A glutamine projects from a helix of the target, an ArsR family transcriptional regulator from Verrucomicrobiota, and offers a binder an amide that can both donate and accept hydrogen bonds. The surrounding site mixes helices and loops, with leucines lying close to charged side chains. The binder is a nanobody, and both chains are numbered sequentially, without an antibody numbering scheme.

Target sequence: MRRAESSENLTEQDLVHVYECFCDLSRLRILNLLMASPLCVCHLEQIIGPPQAKISRHLAYLKSHRMVTTQRYQNWSIYRIEARHSDLMQMQLKCLQDCTNELKVFKSDLALLKGMKADVGWIAKFVDGKPFKVPAKGGCS

Starting nanobody: QVQLVESGGALVQPGGSLRLSCAASGFFISLFPVRWYRQAPGKEREWVAGMTAQLNDKSYEDSVKGRFTISRDDARNTVYLQMNSLKPEDTAVYYCNVGSNGEYWGQGTQVTVSS

Structure prediction before any mutation:
Amino acid sequence: MRRAESSENLTEQDLVHVYECFCDLSRLRILNLLMASPLCVCHLEQIIGPPQAKISRHLAYLKSHRMVTTQRYQNWSIYRIEARHSDLMQMQLKCLQDCTNELKVFKSDLALLKGMKADVGWIAKFVDGKPFKVPAKGGCS
Amino acid sequence: QVQLVESGGALVQPGGSLRLSCAASGFFISLFPVRWYRQAPGKEREWVAGMTAQLNDKSYEDSVKGRFTISRDDARNTVYLQMNSLKPEDTAVYYCNVGSNGEYWGQGTQVTVSS
Repeated sequence: MRRAESSENLTEQDLVHVYECFCDLSRLRILNLLMASPLCVCHLEQIIGPPQAKISRHLAYLKSHRMVTTQRYQNWSIYRIEARHSDLMQMQLKCLQDCTNELKVFKSDLALLKGMKADVGWIAKFVDGKPFKVPAKGGCS
Repeated sequence: QVQLVESGGALVQPGGSLRLSCAASGFFISLFPVRWYRQAPGKEREWVAGMTAQLNDKSYEDSVKGRFTISRDDARNTVYLQMNSLKPEDTAVYYCNVGSNGEYWGQGTQVTVSS
């Protein structure tokens, strides 16, 4: 895997690594949720289930493969889908989106996320540079 | 190459309606949140409306709430802004914006509300 150096191009080996990212149900659930909204680890844990350390390991794996990126706000670590992708990567993400939209566990995950708007809605505003108010509950990372 | 092209801007009387379109090419808008911004003469660009990916949650700036409706047609790769009950203060160049970090911008379409 090409690392540290910026690369806008995918190699054949990079494509294999994308499929490795997809070959885990927890990682597919994480990617599906992050396509809908930027989120922190605790939000992902609330939807997918504990332990948070497993979620964090999957996020680190996805980040190392440039599938997701992170941004900090105070003690919050906010994850989102990597902003720029090659045409090939966009095709893979679109295919994933189409498949996950039709399968029960992914639809259930999105329904739970929709019910969490009071807890997570500020994150999208923060990412967009809009006025936001962090909920009174404690943060996560 | 990624492109966003806005259309539908026009001169319209107060109380009138317009529908703006933003056609995207070179990427799939279904993967990203979509937004409309506007910039009146001599003012900074301001956010007007947004719509999340997947969940299709819509949000609006207070002065347009109830009058403007954002929507998207992912199959046509297009974002819309339906603007009703237009007021002179709605006069601006309207910009389509797409991306997780808002990194893709169109060139804008002029809306003028004048009697």

The structures are computed, and each rise or fall in binding is a prediction that no measurement has checked.

The glutamine is target Q97. At the start, the nanobody meets it with S30 and L31 of CDR1 and Q54 of CDR2. Binder F28 rests against target Q90 and K94, while binder L55 lies among target A36, L110, L113 and K114. Each round edits the best design so far, called the incumbent, and is judged against it.

## Round 1: F32Y

The CDR1 edit F32Y is predicted to bind better. The phenylalanine has no lasting contact with the target, whereas the tyrosine lies against target H85 and hydrogen-bonds to it. The added hydroxyl plausibly gives the ring a way to engage this polar loop. The variant becomes the incumbent.

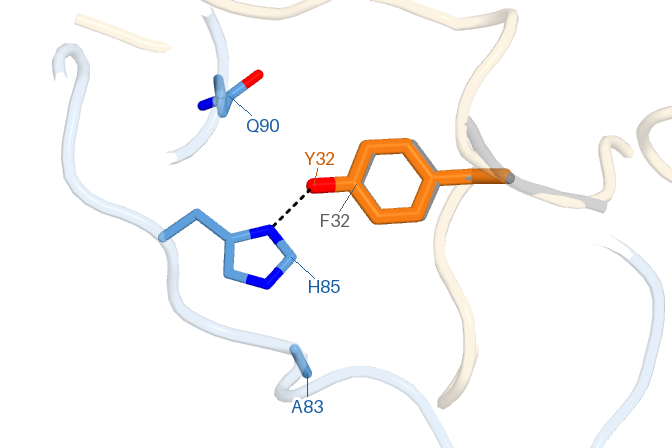
F32Y near target A83, H85 and Q90, with the old side chain in gray, the new one in orange and target residues in blue. In every panel, a dashed line is a polar contact in that particular model; a bond that most other predictions lack is treated as absent in the text.

## Round 2: L55Y and E103G

Pairing L55Y in CDR2 with E103G in CDR3 gives a large predicted loss. The leucine sits against target A36, L110 and L113, and the glutamate only grazes target A83. The variant cannot be placed reliably, so its contacts are unknown. A broad, hydroxyl-tipped ring may fit the leucine's niche poorly, though the glycine could also loosen CDR3. Neither edit is kept.

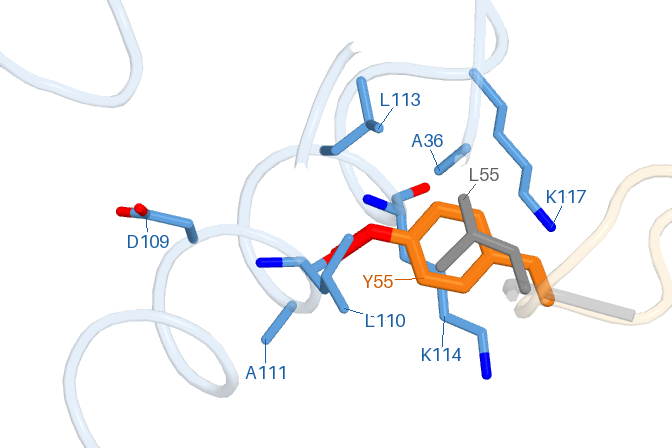
L55Y beside target A36, L110, L113 and K114.

## Round 3: F27Y and S30E

Together, the CDR1 edits F27Y and S30E are expected to hurt badly. Binder F27 hardly reaches target Q90, but S30 hydrogen-bonds to target Q97 through both backbone and side chain. No dependable binding arrangement emerges for the variant. A long, charged glutamate is unlikely to reproduce serine's short-range bond, although the tyrosine may share the blame. The incumbent stays.

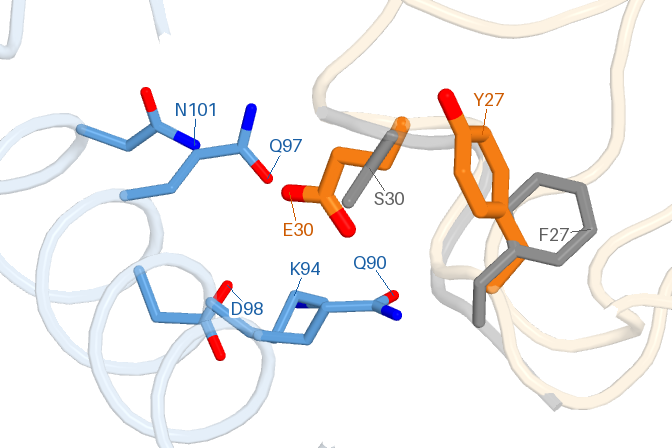
S30E and F27Y, with the variant laid onto the earlier design's pose, near target Q90, K94 and Q97.

## Round 4: P33L

With P33L alone in CDR1, the nanobody is predicted to bind far worse. The proline has no persistent target contact, and the variant's position on the target is uncertain, so contacts do not explain the result. Proline restricts the backbone, and replacing it may alter the loop in this particular design. The edit is set aside.

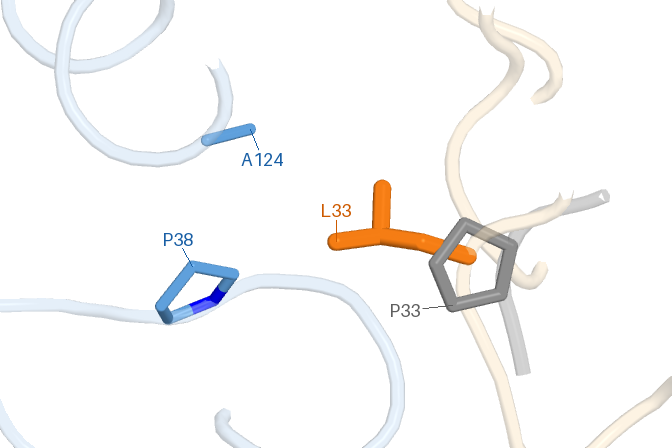
P33L near target P38 and A124.

## Round 5: S100N and N101G

The neighboring CDR3 edits S100N and N101G bring a predicted gain. Binder S100 only brushes target R80, I81, V127 and D128, while the longer asparagine hydrogen-bonds to the backbone of target I81. Meanwhile, binder position 101 gives up its hydrogen bond to target R80, which the glycine scarcely touches. A bond to the backbone may be a firmer anchor than one to a flexible arginine, and glycine may help the loop adjust. The credit belongs to the pair, and both edits carry forward.

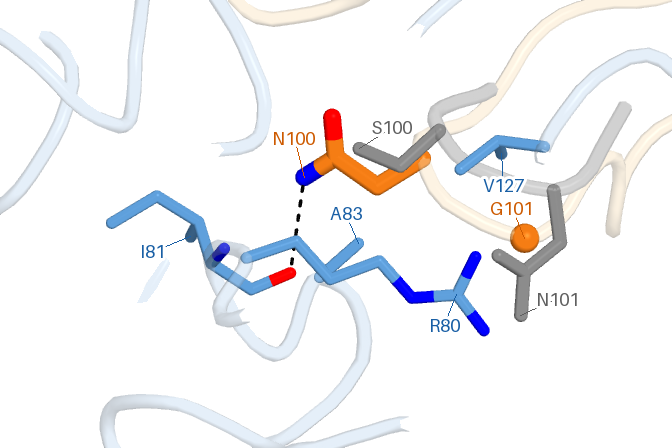
S100N and N101G near target R80, I81, A83 and V127.

## Round 6: F27D and Q54Y

A large loss is predicted when F27D in CDR1 accompanies Q54Y in CDR2. Binder F27 makes only glancing contact with target Q90, whereas Q54 nestles against target A36 and Q97. The variant has no trustworthy placement. Tyrosine may crowd the glutamine's space, or a charge at position 27 may disturb CDR1. Both edits are dropped.

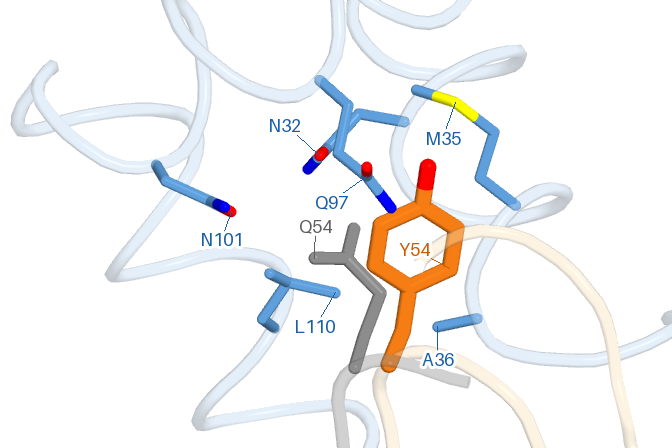
Q54Y, with the variant laid onto the earlier design's pose, among target M35, A36, Q97 and L110.

## Round 7: S30Y and L31I

The CDR1 pair S30Y and L31I is predicted to be very harmful. In the incumbent, the serine hydrogen-bonds to target Q97 and the leucine leans on target Q90, L93 and Q97. The model cannot settle on a position for the variant. Tyrosine moves the hydroxyl far from the backbone, and isoleucine moves the branch closer to it, so either could spoil a close fit to this helix. The incumbent is unchanged.

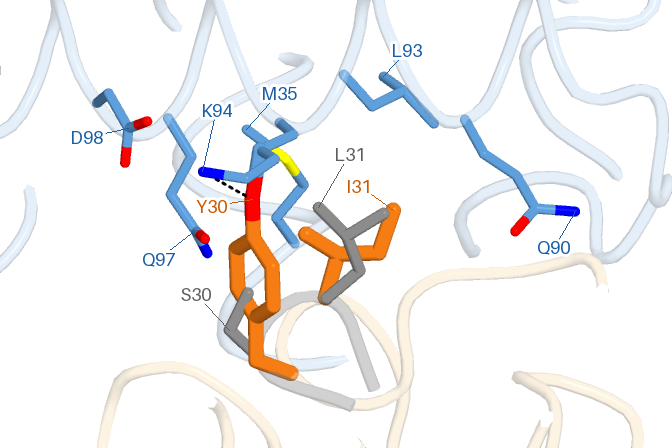
L31I and S30Y facing target Q90, L93, K94 and Q97.

## Round 8: E103Q

In CDR3, E103Q is predicted to be harmless, leaving binding about the same. Both side chains rest against target A83, and the glutamine adds a hydrogen bond to its backbone. That bond may merely replace one with water, which would account for the lack of benefit. The incumbent keeps its glutamate.

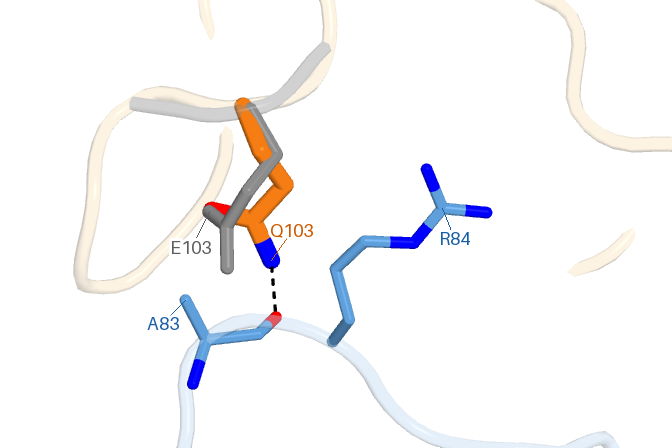
E103Q beside target A83 and R84.

## Round 9: F28H and Y104F

With F28H in CDR1 and Y104F in CDR3, the design is predicted to bind worse. The histidine keeps phenylalanine's contact with target K94, and its backbone hydrogen-bonds to target Q90. At binder position 104, the ring's contact moves from target R84 to H85. A smaller, more polar ring may cover the lysine's hydrocarbon stem less well, but the contacts show no clear cause. Neither edit survives.

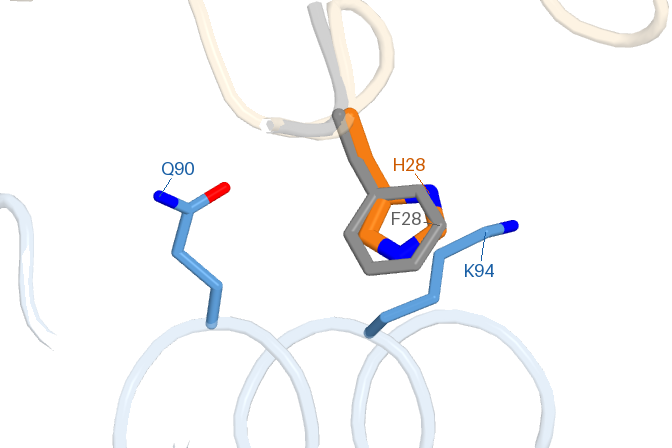
F28H beside target Q90 and K94.

## Round 10: A53F and D57L

The CDR2 edits A53F and D57L are expected to hurt. Where alanine only skims target M35 and A36, phenylalanine spreads over A36, S37 and P38. The leucine touches target K117 and G121 but cannot keep aspartate's salt bridge to K117. Elsewhere, binder L31 loses contact with target Q97, and binder L55 with target L110. The added bulk seems to come at the expense of the existing fit, and the incumbent remains.

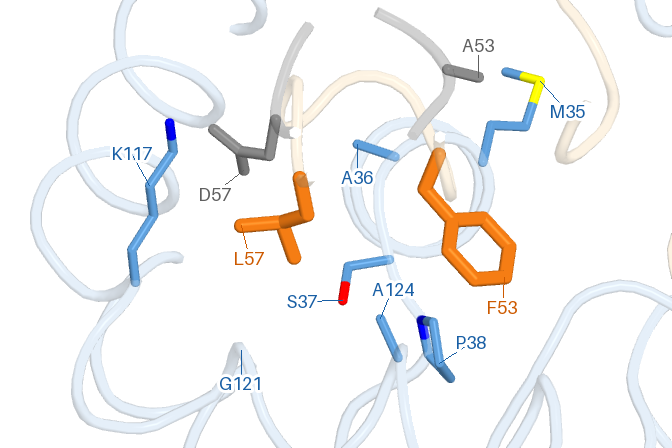
A53F and D57L near target A36, S37, P38, K117 and G121.

## Round 11: P33L and L55I

Combining P33L in CDR1 with L55I in CDR2 yields a large predicted gain. Unlike the proline, binder L33 reaches target P38 and A124. Binder I55 gives up contact with target A36, keeps L110, L113 and K114, and adds a hydrogen bond from its own backbone to K114.

The whole nanobody shifts. Binder R35 trades its salt bridge with target D128 for contact with V127 and hydrogen bonds to the backbone of A124 and F126. Binder W47 leaves target K130, and the bridge from binder D57 to target K117 breaks.

The new position may seat both aliphatic side chains well enough to outweigh the lost charge pairs. P33L alone is a large predicted loss in round 4, so its value appears to depend on context, whether I55, the CDR3 edits of round 5, or both. This variant becomes the incumbent.

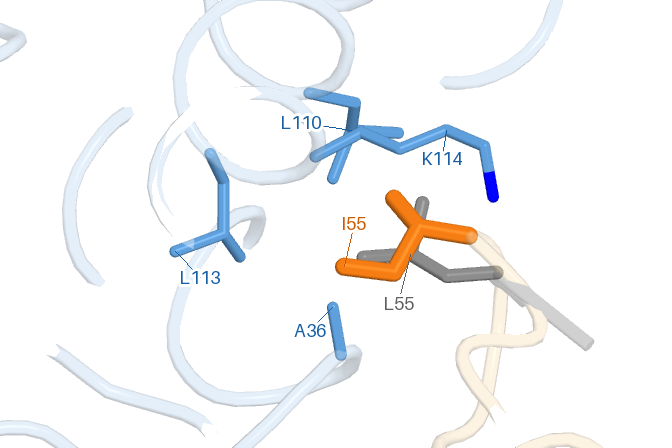
L55I among target A36, L110, L113 and K114.

## Round 12: Y32F and Q54I

Y32F in CDR1 and Q54I in CDR2 amount to a predicted loss. Binder Y32 now lies against target E82 and A83, and phenylalanine adds I81. Isoleucine keeps glutamine's contacts with target A36, Q97 and L110 and adds M35, while binder E103 gains contact with target R84. These added contacts do not explain the outcome. Both edits remove polar groups, which may matter beside a glutamate and a glutamine. The pair is discarded.

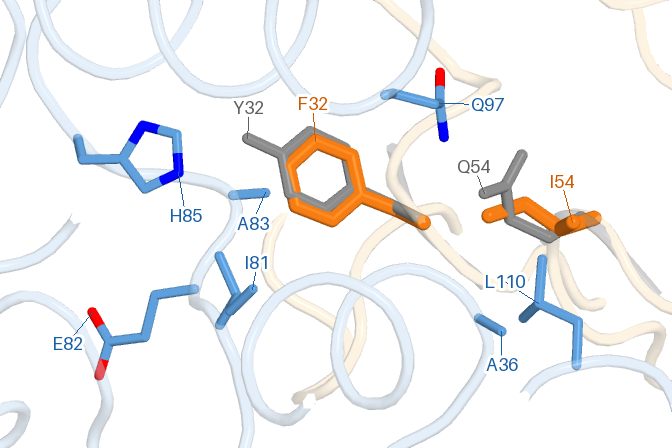
Q54I and Y32F near target A36, I81, E82, A83, Q97 and L110.

## Round 13: L33Y and Y104L

The variant carrying L33Y in CDR1 and Y104L in CDR3 is predicted to bind much worse. Binder Y33 abandons target P38 and A124, lying against D128 and hydrogen-bonding to K130 instead. Binder L104 loses tyrosine's contact with target A83 and only grazes H85. The nanobody moves, and its R35 lets go of target A124, F126 and V127. The ring at 33 may be too large for leucine's place, though the edit at 104 could contribute. The incumbent holds.

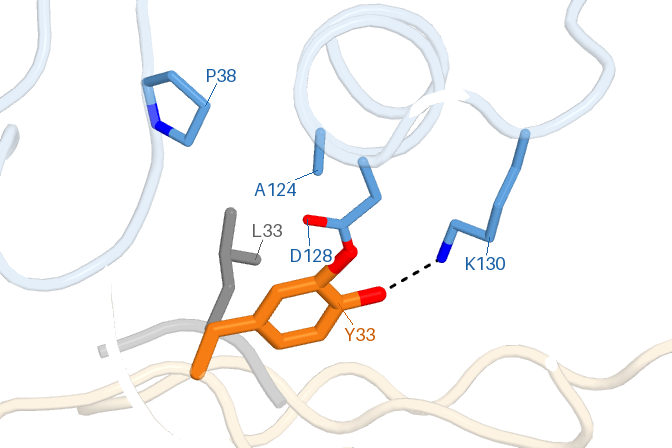
L33Y near target P38, A124, D128 and K130.

## Round 14: F27L and R35H

The CDR1 edits F27L and R35H are expected to help. Position 27 stays peripheral, with faint contact to target A83 and Q90 in place of R84 and Q90. Histidine surrenders arginine's contact with target V127 and its bonds to the backbone of A124 and F126, barely reaching A124. Binder E103, however, gains contact with target R84 and a hydrogen bond to it through its own backbone. The smaller side chains may let CDR3 settle closer, but the edited residues' contacts do not explain the gain. Both join the incumbent.

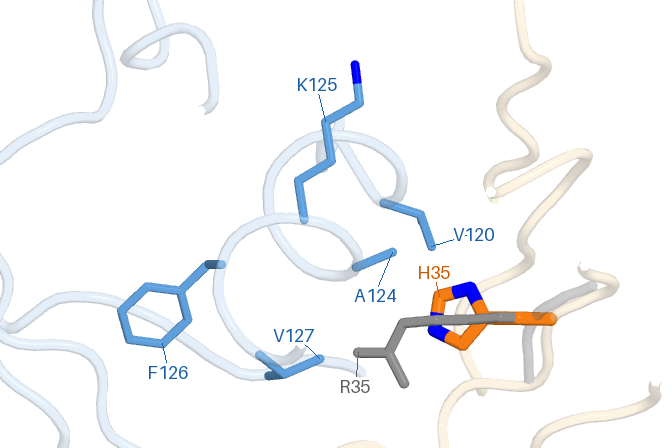
R35H near target A124, F126 and V127.

## Round 15: I55A and Y104A

I55A in CDR2 with Y104A in CDR3 is predicted to be severely harmful. The isoleucine fits against target L110, L113 and K114, and the tyrosine covers target A83 and R84. With both cut back to methyl groups, no reliable complex is predicted. Lost packing at separate parts of the site is a likely cause, in unknown shares. Neither edit is adopted.

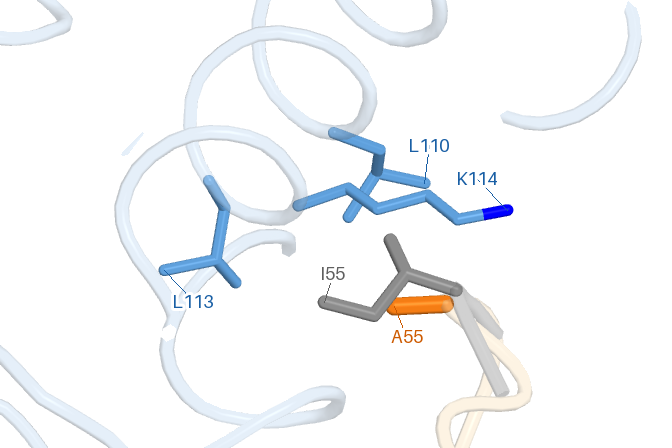
I55A facing target L110, L113 and K114.

## Round 16: Y32V and L33Y

For the CDR1 pair Y32V and L33Y, the predicted loss is large. Valine makes no lasting contact where tyrosine meets target A83. Binder Y33 retains target P38 and adds S37, but the nanobody is displaced. Although binder Q54 gains a hydrogen bond to target N32, it loses L110, while binder L31 and A53 lose target M35 and A36, respectively. As in round 13, tyrosine at 33 accompanies a shift, suggesting a poor fit without isolating it. The incumbent stands.

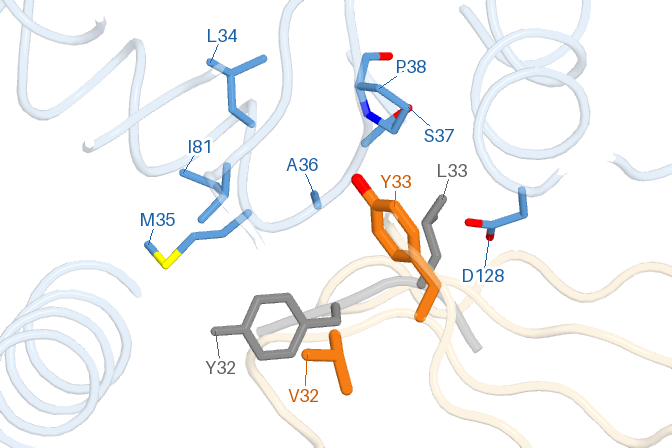
L33Y and Y32V near target M35, A36, S37, P38 and I81.

## The final design

The best design is the incumbent from round 14, carrying F27L, F32Y, P33L, R35H, L55I, S100N and N101G. It is predicted to bind far better than the start, with a confidently modelled interface.

Final nanobody: QVQLVESGGALVQPGGSLRLSCAASGLFISLYLVHWYRQAPGKEREWVAGMTAQINDKSYEDSVKGRFTISRDDARNTVYLQMNSLKPEDTAVYYCNVGNGGEYWGQGTQVTVSS

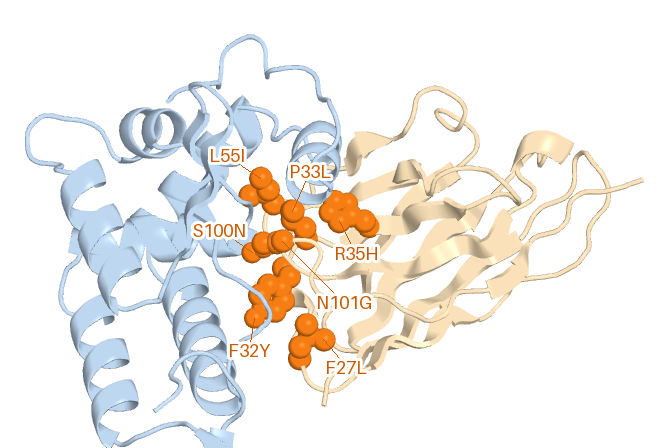
The whole final complex, with the target in pale blue, the binder in pale orange and side chains that differ from the start as orange spheres.

## What the target wants

Around target Q97, the predictions favor a small hydrogen-bonding serine at binder position 30, a leucine at 31 that also reaches target M35 and L93, and a glutamine at 54 that bonds to target Q97 and N101. Binder F28 covers target Q90 and K94, and a small A53 pairs its backbone with that of target A36.

The nonpolar patches appear to suit medium aliphatic side chains: binder I55 against target L110, L113 and K114, and binder L33 against target P38, the latter only in a supporting context. Along target R80 to R84, the predictions favor tyrosines at binder positions 32 and 104, and asparagine at 100, followed by glycine, to reach the backbone of target I81. Salt bridges join binder R45 to target D128 and binder D57 to target K114, though charge pairs change partners as the design evolves.

The predictions disfavor variants with large rings at binder positions 30, 33, 53, 54 or 55, or with positions 32, 55 or 104 cut back. These warnings come from paired edits, so each is provisional. Above all, they favor preserving the fit of the loops as a whole, since extra contacts at one residue can come with losses elsewhere.